# Mutating a minibinder against a DUF7793 protein

The target is a DUF7793 domain-containing protein from Bacteroidota.

Target sequence: MALHFRADGILHVNVITEQEVTAEQVKETVDFTKNILKGERVPHLITTEKPYVIPNNEAREYLASKHREEISCADAYILKSLAQKIIAKFYIRINKPRIPTNFFTDNDSAIIWLKTFI

Starting minibinder: VVRLPTERARRAFERYRRIAERLGIEISDDTLAALVLVAVYSGSWEIFEETLEELYREGHVKGVGRASRRAFERFKEEVRRLQ

All structures and binding changes here are computed by a structure prediction model, with nothing measured in the lab.

## Round 1: D30M/E50N

D30, in the binder's second helix, hydrogen-bonds to target Y52 and to the backbone of target L82. E50, in the third helix, forms a salt bridge with target R93. The double mutant ranks far worse than the starting design, which remains the reference.

M30 only grazes target Y52, N50 has no stable partner, and binder L4, T31 and A33 lose their packing. Removing polar links at two sites probably loosens the fit, though neither mutation can be blamed alone.

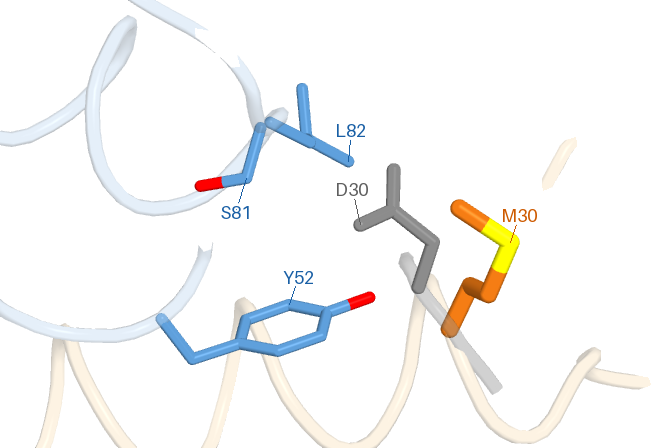
D30M near target Y52, S81 and L82, with the old side chain in gray, the new one in orange and the target's residues in blue. These views use one predicted model apiece and draw its polar contacts as dashes; the text counts only contacts that most of the models share.

## Round 2: T31V/A34Q/L55V

Binder T31, A34 and L55 rest against target L82, A83 and I86, respectively. With all three replaced, the design is expected to be a much weaker binder.

Q34 reaches the backbone of target L82 and A83 with new hydrogen bonds, but the binder shifts and both valines are left with little or no contact. Glutamine may need more room than this site offers.

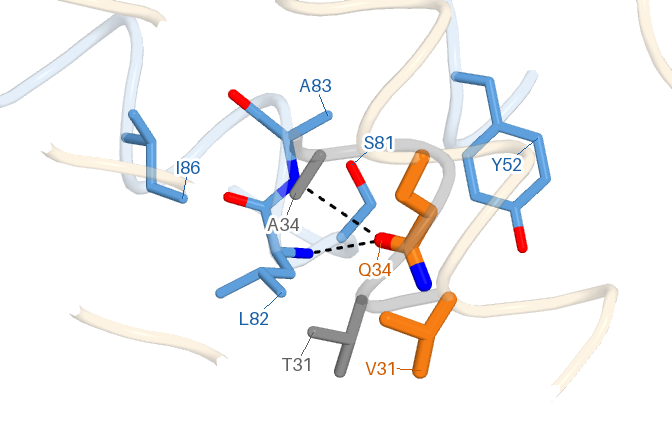
A34Q and T31V beside target Y52, L82, A83 and I86.

## Round 3: R3H/E49R/H60R

R3, in the binder's N-terminal loop, forms a salt bridge with target E18. Binder E49 in the third helix and H60 in a later loop have no steady contact. This combination is computed to be favorable and becomes the reference.

H3 gives up the salt bridge, R49 stays clear of the target, and binder R60 now lies against target L82. Arginine's long aliphatic stem can cover a leucine, a plausible source of the gain, although the three mutations are not separated here.

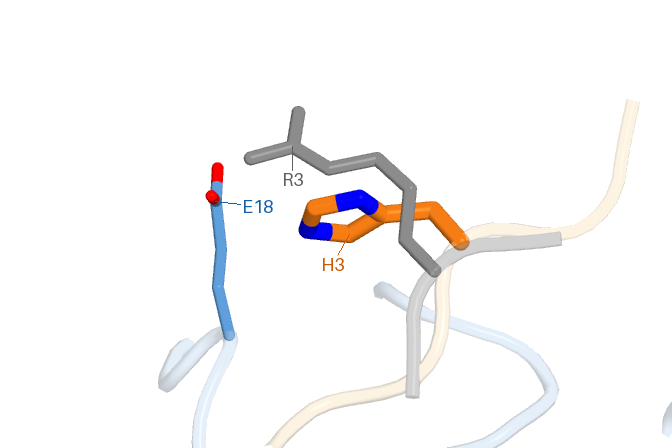
R3H next to target E18.

## Round 4: R60P

Proline replaces the binder's new R60, which leans on target L82. The model finds the mutant less likely to bind, so the arginine stays.

P60 makes no lasting contact. This supports a role for the packing on target L82, though proline could also alter the loop's shape.

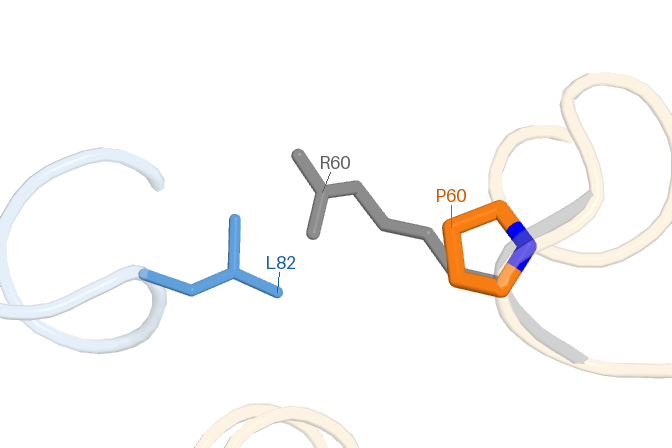
R60P near target L82.

## Round 5: L4I

L4, in the binder's N-terminal loop, sits against the ring of target Y52. Changing it to its isomer gives a design that is inferior by the score.

I4 no longer holds that contact. Isoleucine is similarly hydrophobic but branches nearer the backbone, so shape and reach probably matter here.

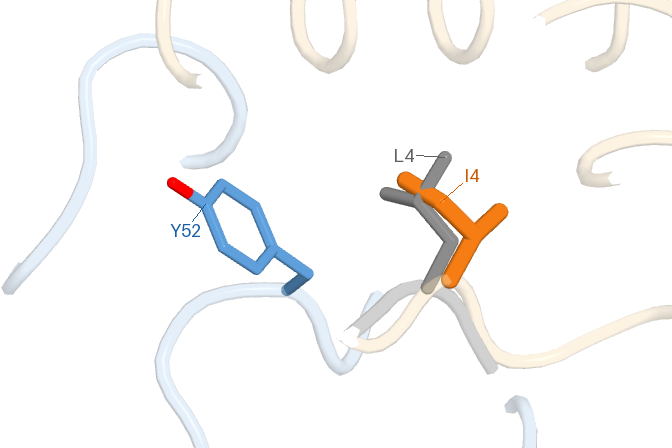
L4I beside target Y52.

## Round 6: H3D/Y41F/T51E

Binder H3 brushes target E18 and Y52, and binder T51 touches target I86. Y41, in the binder's second helix, hydrogen-bonds to target E20, packs against target I54 and N56, and has a backbone hydrogen bond with target R60. The triple mutant ranks far below the reference.

D3 puts a negative charge near target E18, and F41 lacks the hydroxyl that bonded to target E20. These likely costs may outweigh E51's new salt bridge with target K89.

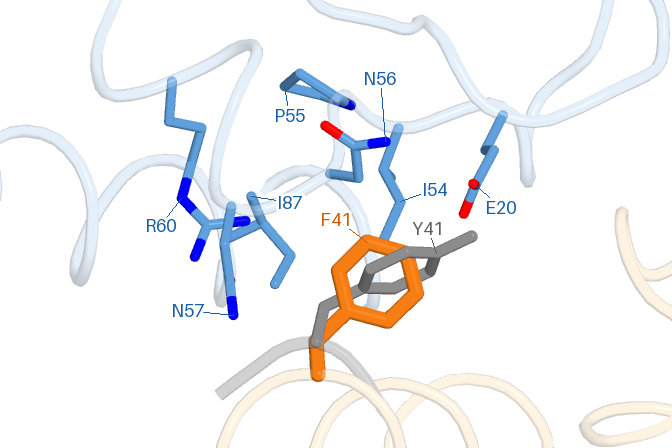
Y41F among target E20, I54, N56, N57 and R60.

## Round 7: S42V

In the current reference, S42 in the binder's second helix has no steady partner on the target. With valine there, the design is expected to be a stronger binder, and it takes over as the reference.

V42 lightly touches target N57, R60, I87 and I94. A small nonpolar side chain may suit the two isoleucines better than a hydroxyl does, but such faint contacts only partly explain the gain.

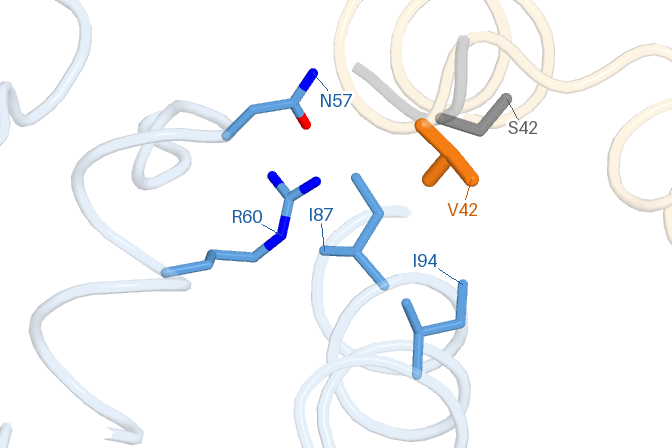
S42V with target N57, R60, I87 and I94.

## Round 8: P5H/D30Y/E50A

Binder P5 packs against target Q19 and Y52, and binder D30 hydrogen-bonds to that same tyrosine. Binder E50 pairs with target R93 while resting on F90. Mutating all three is computed to be highly unfavorable.

H5 and Y30 find new hydrogen bonds, to target Q19 and L82 respectively, but A50 cannot form the salt bridge. Binder L4, T6 and A33 also lose their contacts, suggesting that the new bonds come at the expense of the surrounding fit.

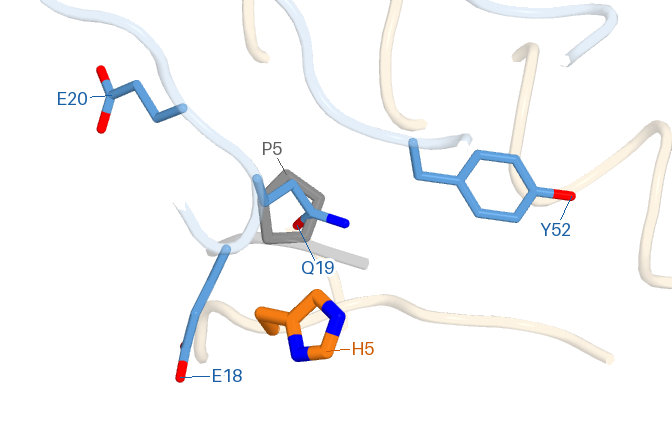
P5H near target E18, Q19, E20 and Y52.

## Round 9: T31L/V38Y

In the binder's second helix, T31 skims target L82 and V38 sits on target I86. Enlarging both makes the design far less likely to bind, by the model.

No reliable placement of the binder emerges, so new contacts cannot be read. One possibility is that the added bulk keeps the helix from seating.

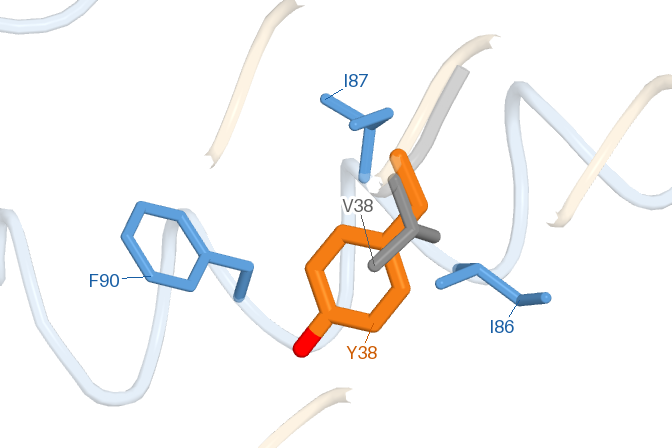
V38Y with target I86, I87 and F90.

## Round 10: A34V

The methyl group of binder A34 nestles against target L82 and A83. This single mutation ranks much worse than the reference.

V34 keeps both partners and adds target I86, but binder T6, L37 and V38 each lose a contact. The site appears so tight that two extra methyl groups push the neighbors away.

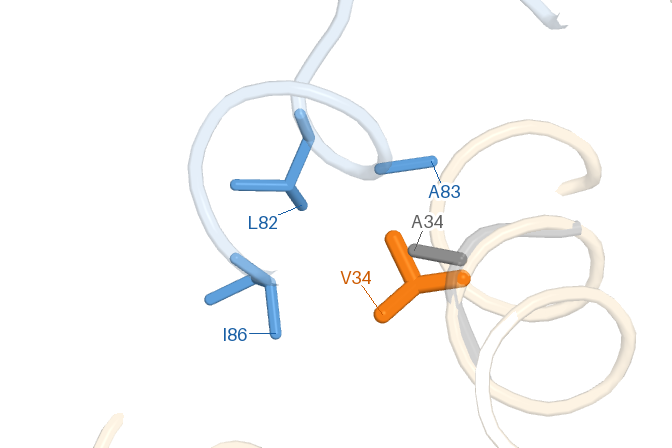
A34V against target L82, A83 and I86.

## Round 11: A34W/E50Y/T51S

Here binder A34 touches target L82 and A83, binder E50 engages target F90 and R93, and binder T51 meets target I86. The resulting variant is greatly inferior by the score.

W34 spreads onto target P51, Y52 and S81, while binder V2, L4 and P5 lose packing. S51 keeps its contact, but Y50 gives up the salt bridge. Crowding at binder position 34 is again a likely contributor.

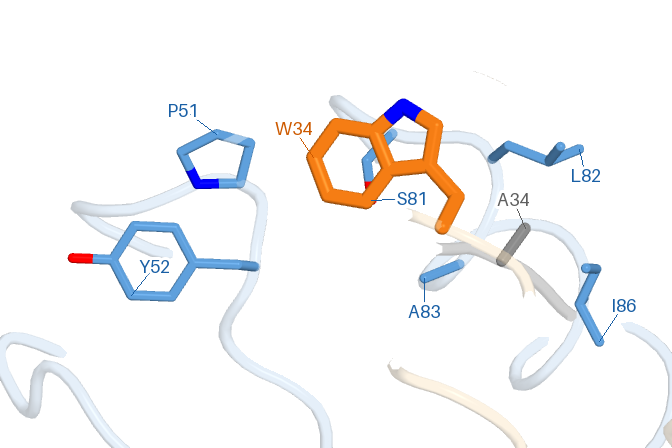
A34W among target P51, Y52, S81, L82 and A83.

## Round 12: P5D

Binder P5 lies between target Q19 and Y52, near the acidic E18 and E20. An aspartate in its place is expected to make a weaker binder.

D5 forms a backbone hydrogen bond with target Q19 but sits close to the like charge of E18. Binder T6 and Y41 lose their contacts with target E20. Repulsion and the loss of proline's rigidity could both contribute.

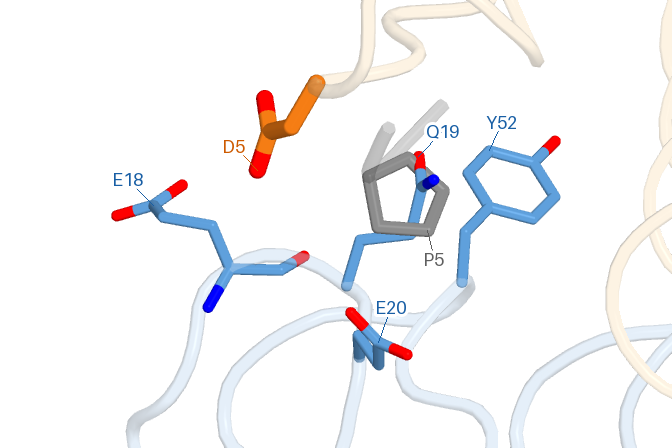
P5D beside target E18, Q19, E20 and Y52.

## Round 13: A33Y/A34Y

Binder A33 packs against target Y52, and the adjacent A34 against target L82 and A83. Two tyrosines here prove strongly unfavorable in the computation.

The model cannot settle on a binding position. The rings are probably too large for a helix face that approaches the target so closely.

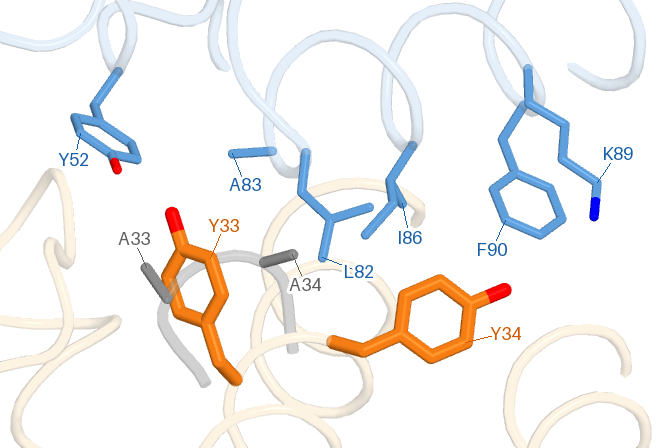
A33Y and A34Y with target Y52, L82, A83 and I86.

## Round 14: H3F/L4M

Binder H3 has only glancing contact with target E18 and Y52, whereas binder L4 packs on the tyrosine. The pair of mutations ranks about level with the reference, which is kept.

F3 just brushes target Y52, and M4 preserves the packing. Flexible methionine seems able to reach the ring as leucine does.

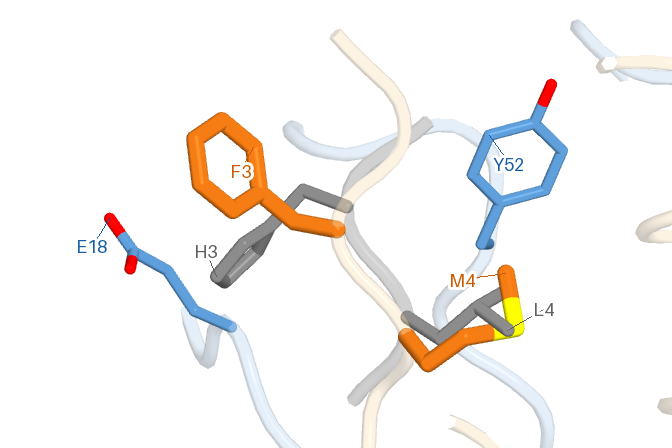
H3F and L4M near target E18 and Y52.

## Round 15: L4Y/E54S/R60Y

Binder L4 covers target Y52, binder E54 forms a salt bridge with target K89, and binder R60 rests on target L82. By the model, the triple mutant is much less likely to bind.

Y60 still reaches target L82, but Y4 and S54 have no stable contacts, and binder P5 slips off target Y52. The lost tyrosine packing and the lost salt bridge are both plausible causes.

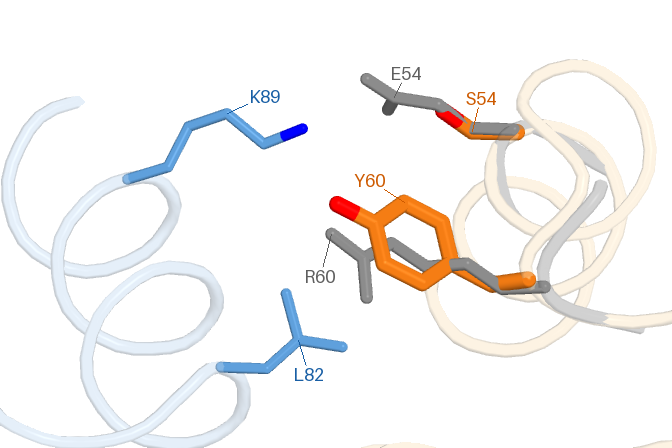
R60Y and E54S with target L82 and K89.

## Round 16: A33R/V38L

Binder A33 and V38 lie against target Y52 and I86, respectively. A far weaker binder is expected when both side chains are lengthened.

L38 keeps its partner, R33 hardly meets target Y52, and binder L4, T6 and L37 each lose a contact. As in round 10, extra volume on this helix seems to disturb packing elsewhere.

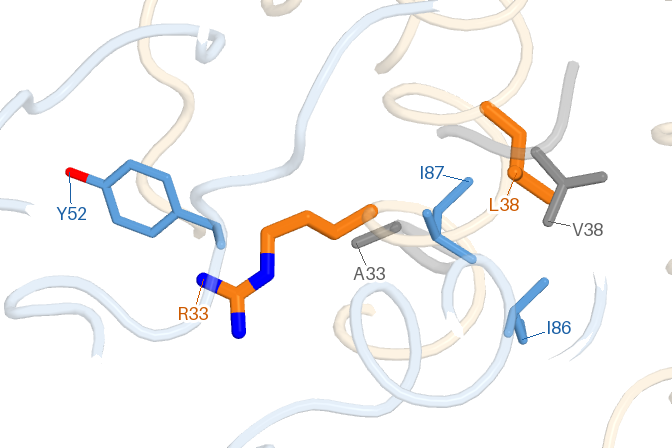
A33R and V38L beside target Y52, I86 and I87.

## Round 17: D30P/I47S

Binder D30 hydrogen-bonds to target Y52, and I47, in the binder's third helix, packs against target F90 and I94. The double mutant is superior by the score and becomes the reference.

P30 only grazes target Y52 and L82, and S47 keeps target F90 alone. Meanwhile binder V42 gains packing on target F90, and binder E50 adds a salt bridge with target K89. Serine may let its neighbors settle closer, and proline may steady the early part of the second helix, but their effects cannot be separated.

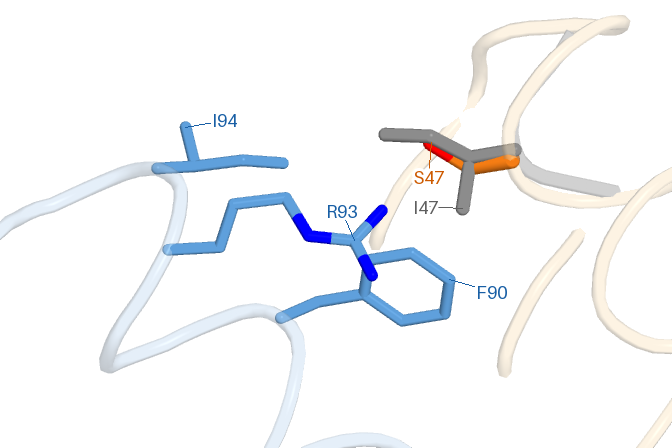
I47S near target F90, R93 and I94.

## Round 18: P30V/A33S

Binder P30 lightly touches target Y52 and L82, and binder A33 packs against the tyrosine. Replacing both ranks worse, leaving the reference unchanged.

V30 makes the same faint contacts as proline, while S33 largely loses target Y52. A polar hydroxyl may suit the ring less well than alanine's methyl, or proline's constraint may be missed.

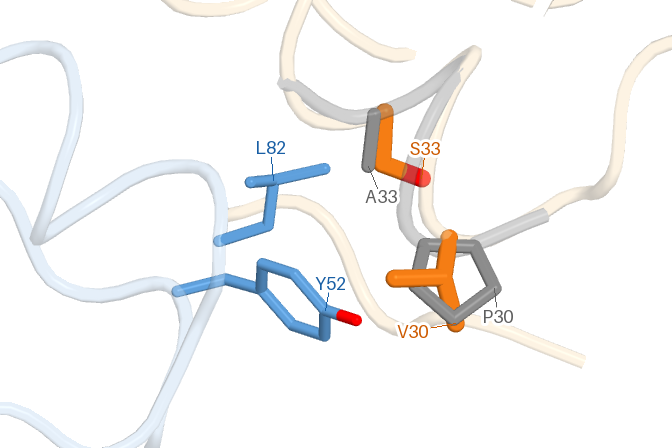
P30V and A33S beside target Y52 and L82.

## The resulting design

The best design comes from round 17 and carries R3H/D30P/S42V/I47S/E49R/H60R. It ranks far better than the starting minibinder, and its interface is predicted with confidence.

Final sequence: VVHLPTERARRAFERYRRIAERLGIEISDPTLAALVLVAVYVGSWESFRETLEELYREGRVKGVGRASRRAFERFKEEVRRLQ

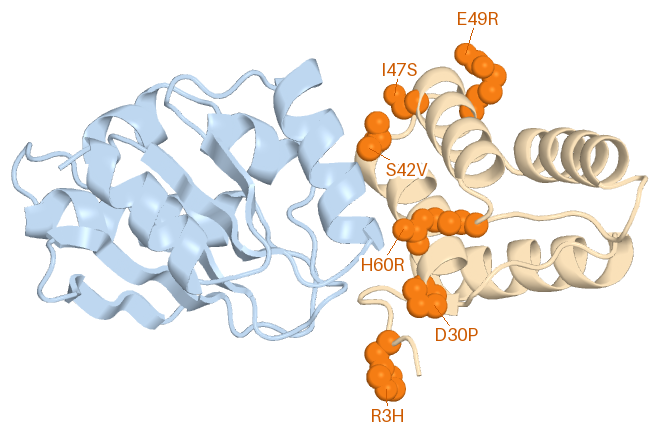
The whole final complex, with the target in pale blue, the binder in pale orange and the side chains that differ from the start as orange spheres.

## What this target wants from a binder

The predictions favor a close fit along the binder's second helix: alanine at 33 against target Y52, alanine at 34 against target L82 and A83, and compact valines at 38 and 42 against target I86 and F90. Every design that enlarges binder position 33, 34 or 38 ranks far worse, though only A34V is tested alone.

Target Y52 is also covered by binder V2, L4, P5 and L37. The model prefers leucine at binder position 4, tolerates methionine and disfavors isoleucine. Proline suits position 5, and acidic residues at 3 or 5, near target E18, are best avoided.

At binder position 60, arginine reaching target L82 is favored over proline. Binder Y41 supplies a hydroxyl to target E20, and binder E50 supplies a negative charge to target K89 and R93. Both look worth keeping, though they are only changed alongside other residues.

Proline at binder position 30 and serine at 47 are favored as a pair, even though each gives up a contact. The predictions reward side chains that leave their neighbors well seated, and disfavor bulk that gains contacts by displacing them.